Mutating a nanobody against a DUF5678 protein

The target is a DUF5678 domain-containing protein from Chloroflexota, possibly a single domain of it: MNTAAKSTDLREDAQLVIDVLSEKENIQLDYSADSVSWLDAYIEEHRAQLDEREKSLLQEKFGAFFGESIRHNYGGRWVKVNSDRWMIVFDEERQMSPFEIIGEHLDHHIELTEVFEHLPDYIHARRN

The starting nanobody, numbered sequentially like the target: QVQLVESGGGLVQAGGSLRLSCAASGSIGGFLREGWYRQAPGKERELVAAIRSDGRTKYADSVKGRFTISRDNAKNTVYLQMNSLKPEDTAVYYCNFQILFQRGAQIYVYGYWGKGTPVTVSS

Co-folded model of the target and the binder:
């Protein structure tokens, strides 16, 4: 088990997602909201053809992409909270797992675009 | 934890109407989207109608003009009014609630499915 994975590995995974899917699908992906919306639809279109091993791999790669998209648009930093779990941390009171959210979308429990659009309401909400 | 209870399904003749209800029990934080899906035997589950937290709606092309989704916030209940029913609408209908909430420092997003309510439209 590789417990020493760095945040640069996550950023590389996210860039690989961009590079591979942009070429394969003849589209220009980046870390924008439009690209998150495109990934949302891409997963919906292909979900039925994925086995569990493929879902696990895509959760890892698409989770890295989703986390980088959040970081680029809303801020935060990657923080390793244990040997195998990375989180986007915004402050002491707000953090999230992009991998868990992608997993819910891969399992058809949620819509990814709606989550992305509403995240700022929870990240920037004032607390006492 | 959210539990979903669907009701309102059954047998109806073509041209008839049904109103499906999906009530969410338990503590609901910030919901994002509520929707109805359907699955006919041997087919994949498909979106029928959805309503977002801001009130925007979306419908499958096959049901536009015949089905209406609505929400009663006081009851945490979503409805699907199905008019001008056709045999092709025969399926098990499932509701889906998508919740965004925070517990401690962590923001969570979960989706929940109902058990389904069968609808049969006879010719």
């Amino acid at each position: 088990m590789n417990t020493a994975a760095k945040s640069t590995d996550l950023r590389e995974d996210a860039q690989l997602v961009i590079d591979v899917l942009s070429e394969k699908e003849n589209i220009q992906l980046d870390y924008s909201a439009d690209s998150v919306s495109w990934l949302d639809a891409y997963i919906e279109e292909h979900r039925a053809q994925l086995d569990e091993r493929e879902k696990s791999l895509l959760q890892e790669k698409f989770g890295a992409f989703f986390g980088e998209s959040i970081r680029h648009n809303y801020g935060g930093r990657w923080v390793k909270v244990n040997s195998d779990r990375w989180m986007i941390v915004f402050d002491e009171e707000r953090q999230m797992s992009p991998f868990e959210i992608i997993g819910e979308h891969l399992d058809h429990h949620i819509e990814l675009t709606e989550v992305f659009e509403h995240l700022p309401d929870y990240i920037h909400a004032r607390r006492n | 934890q959210v539990q979903l209870v669907e009701s309102g399904g059954g047998l109806v003749q073509a041209g008839g109407s049904l109103r499906l209800s999906c009530a969410a029990s338990g503590s609901i934080g910030g919901f994002l989207r509520e929707g109805w899906y359907r699955q006919a035997p041997g087919k994949e589950r498909e979106l029928v109608a959805a309503i977002r937290s801001d009130g925007r709606t979306k419908y499958a092309d096959s049901v536009k003009g015949r089905f209406t989704i609505s929400r009663d916030n006081a009851k945490n209940t979503v409805y699907l009014q199905m008019n001008s029913l056709k045999p092709e609408d025969t399926a098990v209908y499932y509701c889906n609630f998508q919740i965004l909430f925070q517990r401690g420092a962590q923001i969570y997003v979960y989706g929940y499915w109902g058990k389904g309510t069968p609808v049969t439209v006879s010719s």

All structures and outcomes here are computed, with each design judged at its predicted interface, and none is measured.

What happens when the binder takes G30L, R33L and Y110W together? In CDR1, G30 grazes target Y122 and R33 rests against target E111, while Y110 in CDR3 lies on target E104. By the model, this variant is far less likely to bind than the starting design, which remains the incumbent. No reliable pose emerges. Losing a positive charge beside a glutamate may hurt, but the mutations cannot be separated.

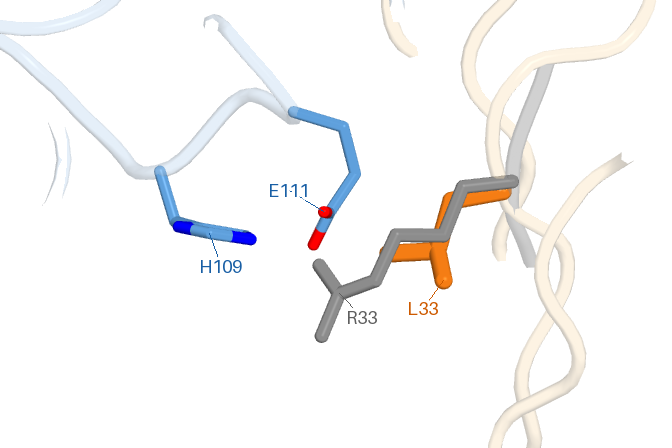
R33L beside target H109 and E111, with the old side chain gray, the new one orange and target residues blue. Each close-up shows one of several predicted models, with close polar atoms joined by dashes; only those that persist from model to model count as bonds in the text.

How do A105V and I107S fare in CDR3? Both original residues form backbone hydrogen bonds with the target's strand residue Q95, and A105 also packs against target E93 and Q95. Predicted binding becomes much less likely, so both are dropped. The complex cannot be placed with confidence. These substitutions keep the backbone's bonding groups, so they may instead disturb the loop shape that presents them.

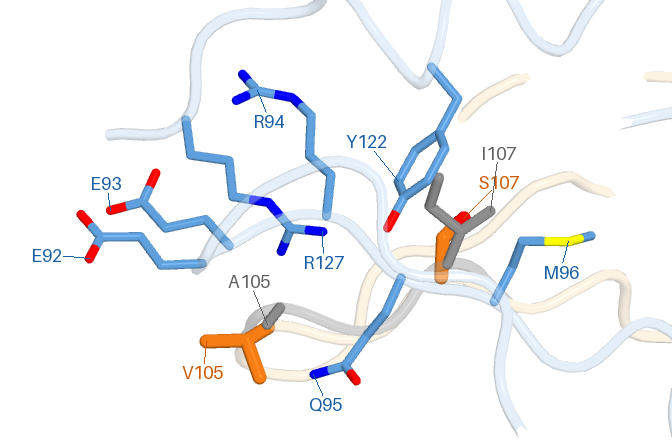
I107S and A105V with target E92 through M96, Y122 and R127.

What about Q98N with L100M? In CDR3, Q98 packs against target I110 and E111 and hydrogen-bonds to the E111 backbone, while L100 leans on target Y122. The model finds this variant more likely to bind, and it becomes the incumbent. The shorter N98 bonds to the backbones of both target H109 and E111. M100 spreads across target V115, H118, L119 and Y122, as a flexible nonpolar chain can along a helix face. Either change could explain the gain.

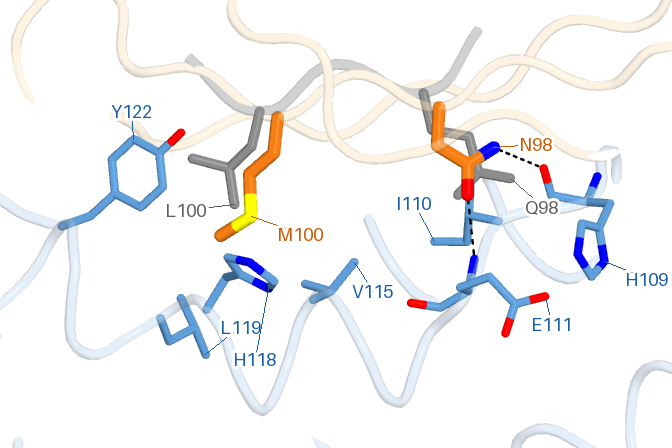
L100M and Q98N with target H109, I110, E111, V115, H118, L119 and Y122.

Where do L32D and G104L lead? The binder's L32 sits on target E114, V115 and H118, and G104 in CDR3 only brushes target E93. The modelled chance of binding falls sharply, and the incumbent stays. D32 ends up against target Y122, and L104 finds no lasting partner. A carboxylate probably suits neither the nonpolar V115 nor the acidic E114, though replacing glycine could also strain the loop.

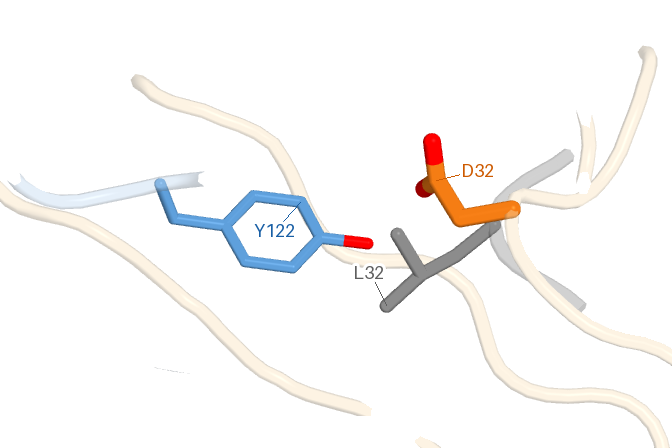
L32D near target Y122, with the old binder laid onto the new pose.

Now take L32W, M100N and Y110I: what follows? The binder's L32 and M100 share target V115 and H118, while Y110 skims target E104 and I110. This variant is far less likely to bind, by the model, and is set aside. It yields no trustworthy pose. Tryptophan may crowd the helix, and asparagine would cover its nonpolar face poorly.

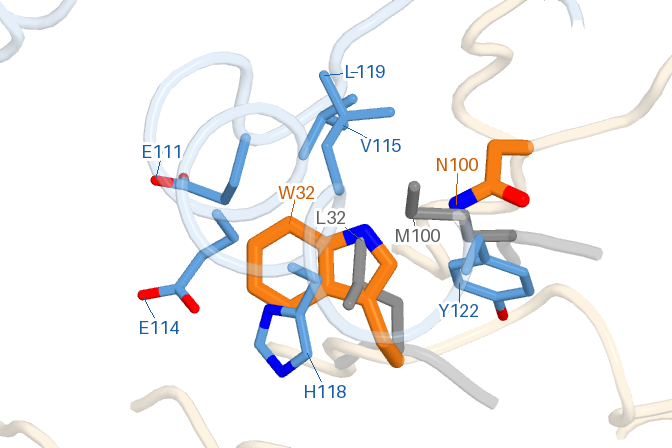
L32W and M100N with target E111, E114, V115, H118, L119 and Y122, the variant laid onto the earlier pose.

What do Y110R and G111A do? The binder's Y110 makes only glancing contact with target E104 and I110, and its G111 backbone hydrogen-bonds to E104. Binding is predicted to be more likely, and both mutations join the incumbent. Local contacts hardly change, but binder R52 gains a salt bridge to target E111 and binder I107 reaches target L119. Added positive charge may suit this acidic surface, although neither mutation is isolated.

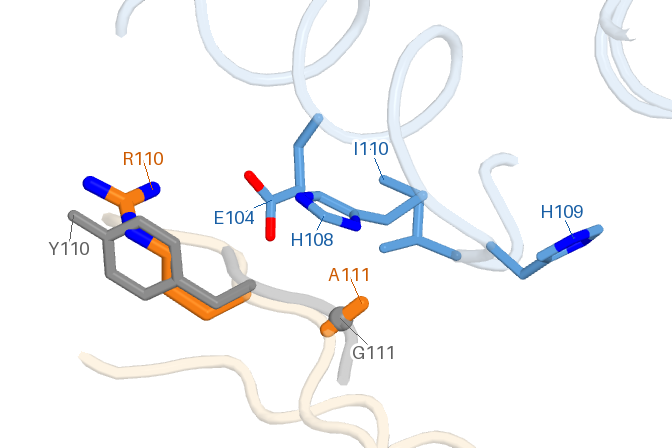
G111A and Y110R with target E104, H108, H109 and I110.

How does N98R perform alone? The binder's N98 bonds to the backbone of target H109 and E111 and packs against I110. The model rates binding as much less likely, so asparagine stays. R98 still touches I110 but makes neither hydrogen bond, and binder S53 loses its bond to target H118. The site seems to need a compact amide more than a positive charge.

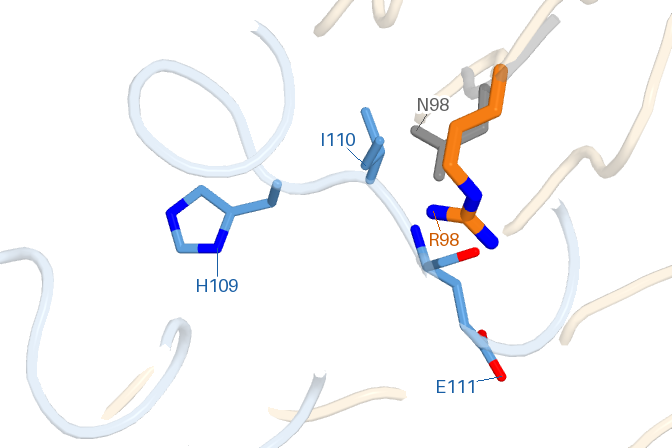
N98R with target H109, I110 and E111.

What comes of G30R, F101L and Y108D? The binder's G30 and F101 both graze target Y122, and its Y108 grazes target E100. The variant is far less likely to bind in the prediction and is discarded. R30 gains a salt bridge to target D121 and bonds to H118 and Y122, but binder L32 leaves target V115 and H118, and D108 puts negative charge near E100. The new contacts apparently do not repay those costs.

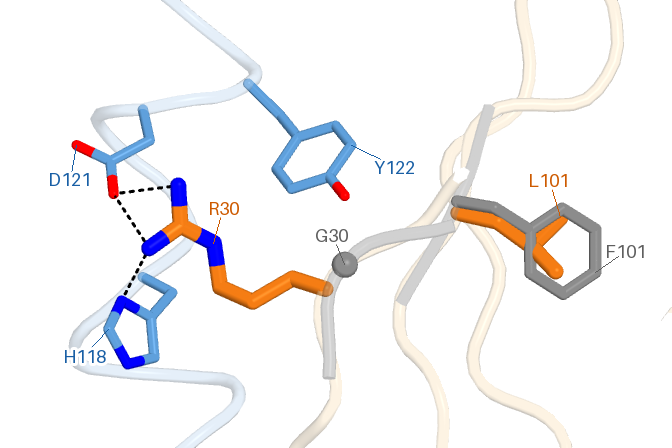
G30R and F101L with target H118, D121 and Y122.

What is the effect of Y108F by itself? This CDR3 tyrosine has only marginal contact with target E100. The predicted likelihood of binding is about the same, and the incumbent is kept. F108 is just as peripheral, suggesting that the hydroxyl contributes little.

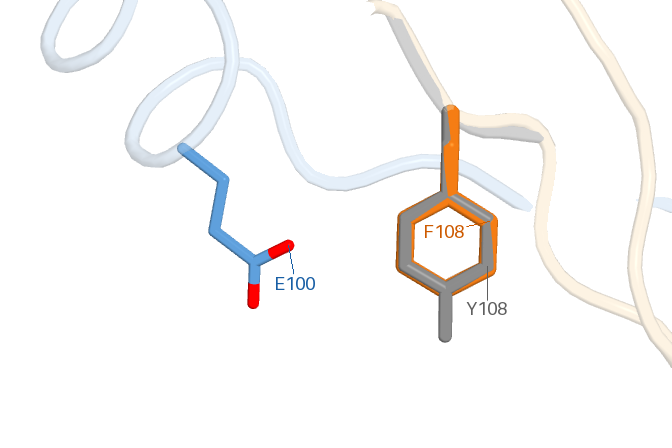
Y108F beside target E100.

How do R52G, Y108W and A111V combine? R52 in CDR2 forms salt bridges with target E111 and E114, binder Y108 skims target E100, and the binder's A111 backbone bonds to target E104. By the model, the result is less likely to bind, so none is retained. G52 loses the salt bridges, binder D54 now lies near the like-charged target E114, and W108 remains marginal. V111 packs against target H108 and I110 but lacks the E104 bond. Either loss could matter.

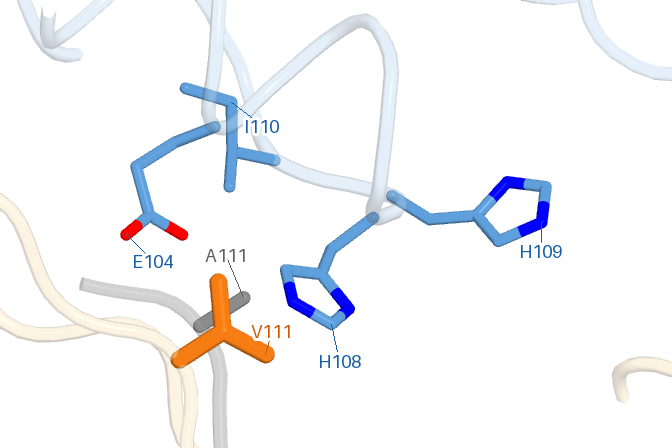
A111V with target E104, H108, H109 and I110.

And Y108N? The binder's tyrosine, again, only brushes target E100. The model sees essentially no change in the chance of binding, and Y108 stays. N108 also touches lightly, while binder R52 adds a salt bridge to target E117 without evident benefit. Position 108 seems not to need a ring.

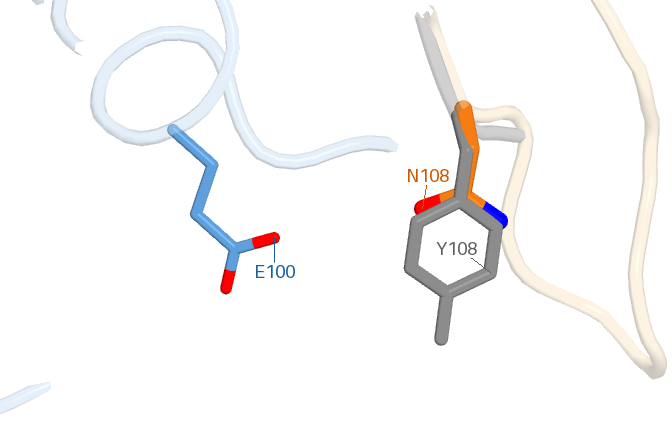
Y108N beside target E100.

What happens with G30D and R110D? The binder's G30 lies at the edge of target Y122, and its R110 lightly touches target E104 and I110. Binding becomes far less likely in the model, leaving the incumbent in place. D30 packs and hydrogen-bonds with Y122, but D110 sits near the negative E104, and binder R52 trades target E111 for E117. Repulsion from an acidic target is a plausible cause.

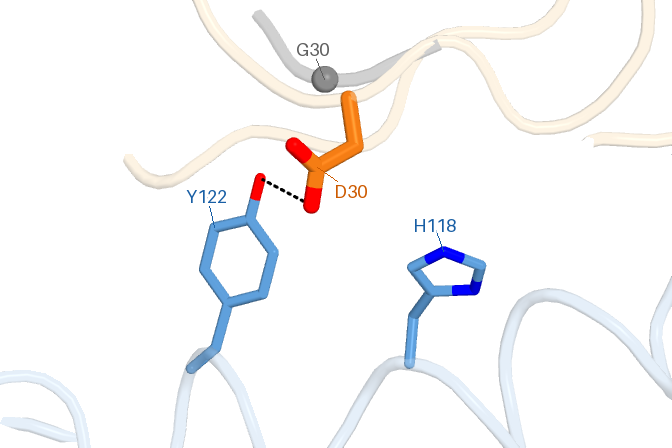
G30D with target H118 and Y122.

What if CDR1 takes G30E and L32R? G30 skims target Y122, and L32 covers target E114, V115 and H118. This pair is predicted to be less likely to bind and is not kept. E30 has no stable contact, R32 only grazes E114, and binder R52 loses its salt bridge there. Binder F31 moves onto target D121 and Y122, which probably cannot replace the leucine's packing.

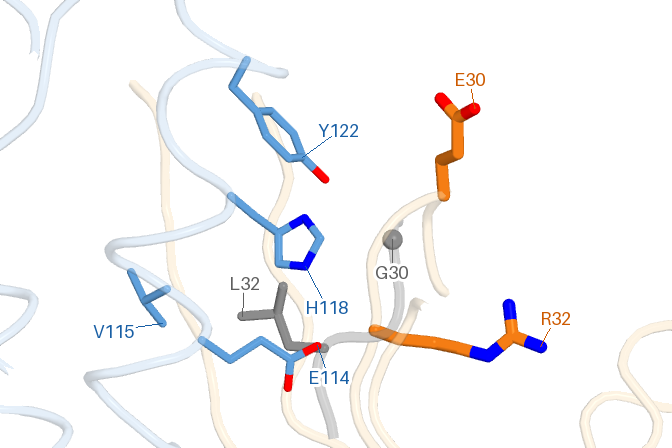
L32R and G30E with target E114, V115, H118 and Y122.

How does N98K do alongside R110F? The binder's N98 holds the backbone of target H109 and E111, while R110 sits loosely by target E104 and I110. The model makes binding much less likely, so the incumbent stands. No dependable pose is found. Lysine may share arginine's poor fit at 98, though losing the charge at 110 could contribute.

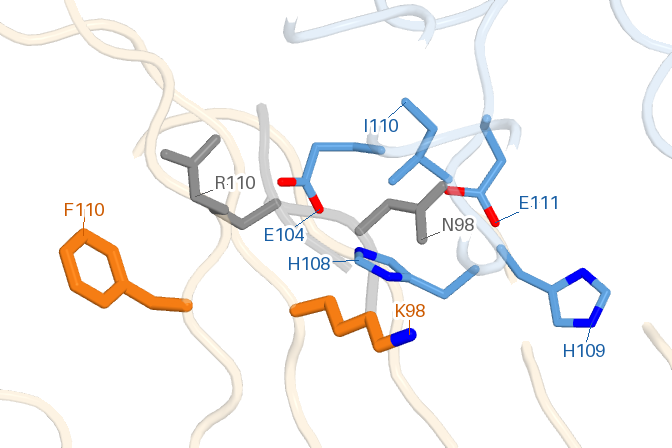
N98K and R110F with target E104, H108, H109, I110 and E111.

What does V109A change? This CDR3 valine packs among target I101, I110 and V115. The variant is more likely to bind, by the model, and takes over as incumbent. A109 touches the same residues, and the framework's W113 now packs against target H108. The smaller side chain may let the binder settle closer.

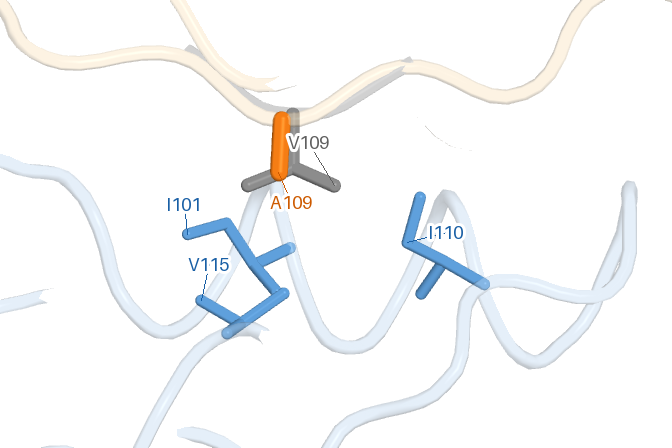
V109A with target I101, I110 and V115.

What results from F31I, L32I and A105P? The binder's F31 has no steady partner, L32 lies on target E114, V115 and H118, and A105 packs against target E93 and Q95, with a backbone bond to Q95. The predicted chance of binding rises, and all three are carried forward. Their contacts stay the same and binder R33 loses a bond to the target H109 backbone, so contacts do not explain the gain. Proline might stiffen the loop in a useful shape.

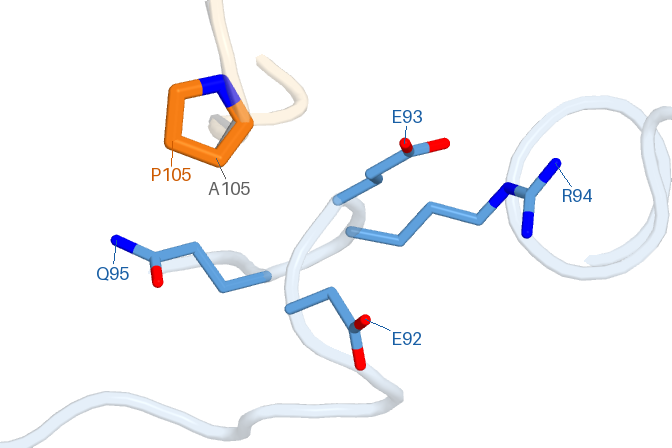
A105P with target E92, E93, R94 and Q95.

Where do R56S and A111G leave things? R56 in CDR2 makes no sustained contact, while binder A111 bonds through its backbone to target E104 and packs against H108. The variant is about as likely to bind, by the model, and the incumbent is retained. S56 is equally detached, G111 only skims target E104, H109 and I110, and binder A109 loses target I101. Those lost contacts appear dispensable here.

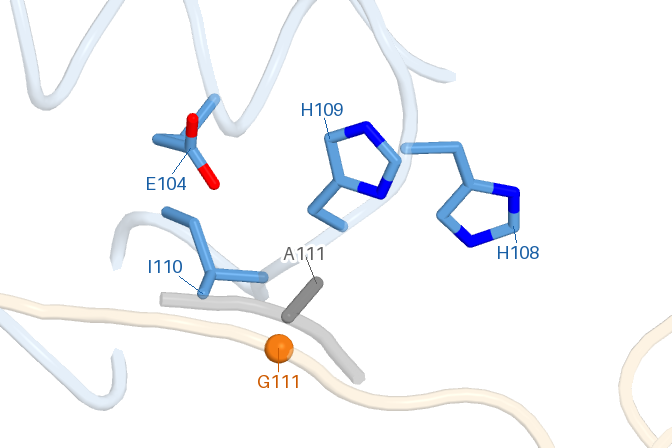
A111G with target E104, H108, H109 and I110.

The best design carries F31I, L32I, Q98N, L100M, A105P, V109A, Y110R and G111A. It has a confidently predicted interface and is far more likely to bind than the start, by the model: QVQLVESGGGLVQAGGSLRLSCAASGSIGGIIREGWYRQAPGKERELVAAIRSDGRTKYADSVKGRFTISRDNAKNTVYLQMNSLKPEDTAVYYCNFNIMFQRGPQIYARAYWGKGTPVTVSS

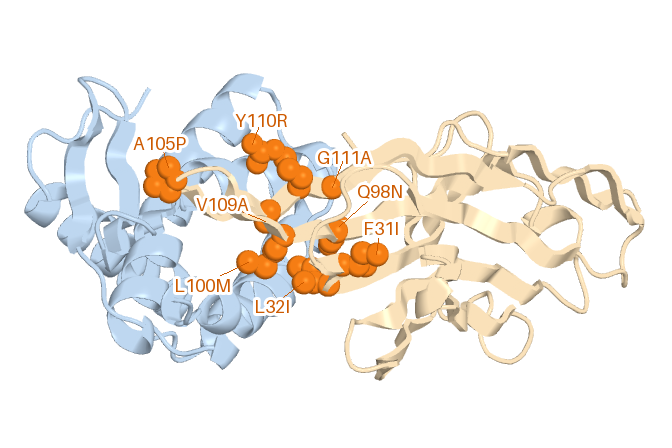
The final complex, with the target pale blue, the binder pale orange and side chains that differ from the start as orange spheres.

The predictions favor nonpolar cover for the target helix bearing V115, H118, L119 and Y122, with leucine or isoleucine at binder position 32 and methionine at 100. They favor a small alanine at 109, facing target I101 and V115, and asparagine at 98 to bond with the backbone of target H109 and E111. Binder P105 and I107 pair with the target strand at Q95, and framework W113 lies against target H108 and H109. The best design meets target E111 and E114 with binder R33 and R52, and places R110 near target E104. Binder position 108 tolerates phenylalanine or asparagine.

The clearest thing to avoid, by the model, is arginine at binder position 98. Evidence from combined mutations also argues against lysine there, charge or great bulk at 32, replacing G30, pairing V105 with S107, removing the arginines at 33 or 52, and putting acidic side chains near the target's glutamates.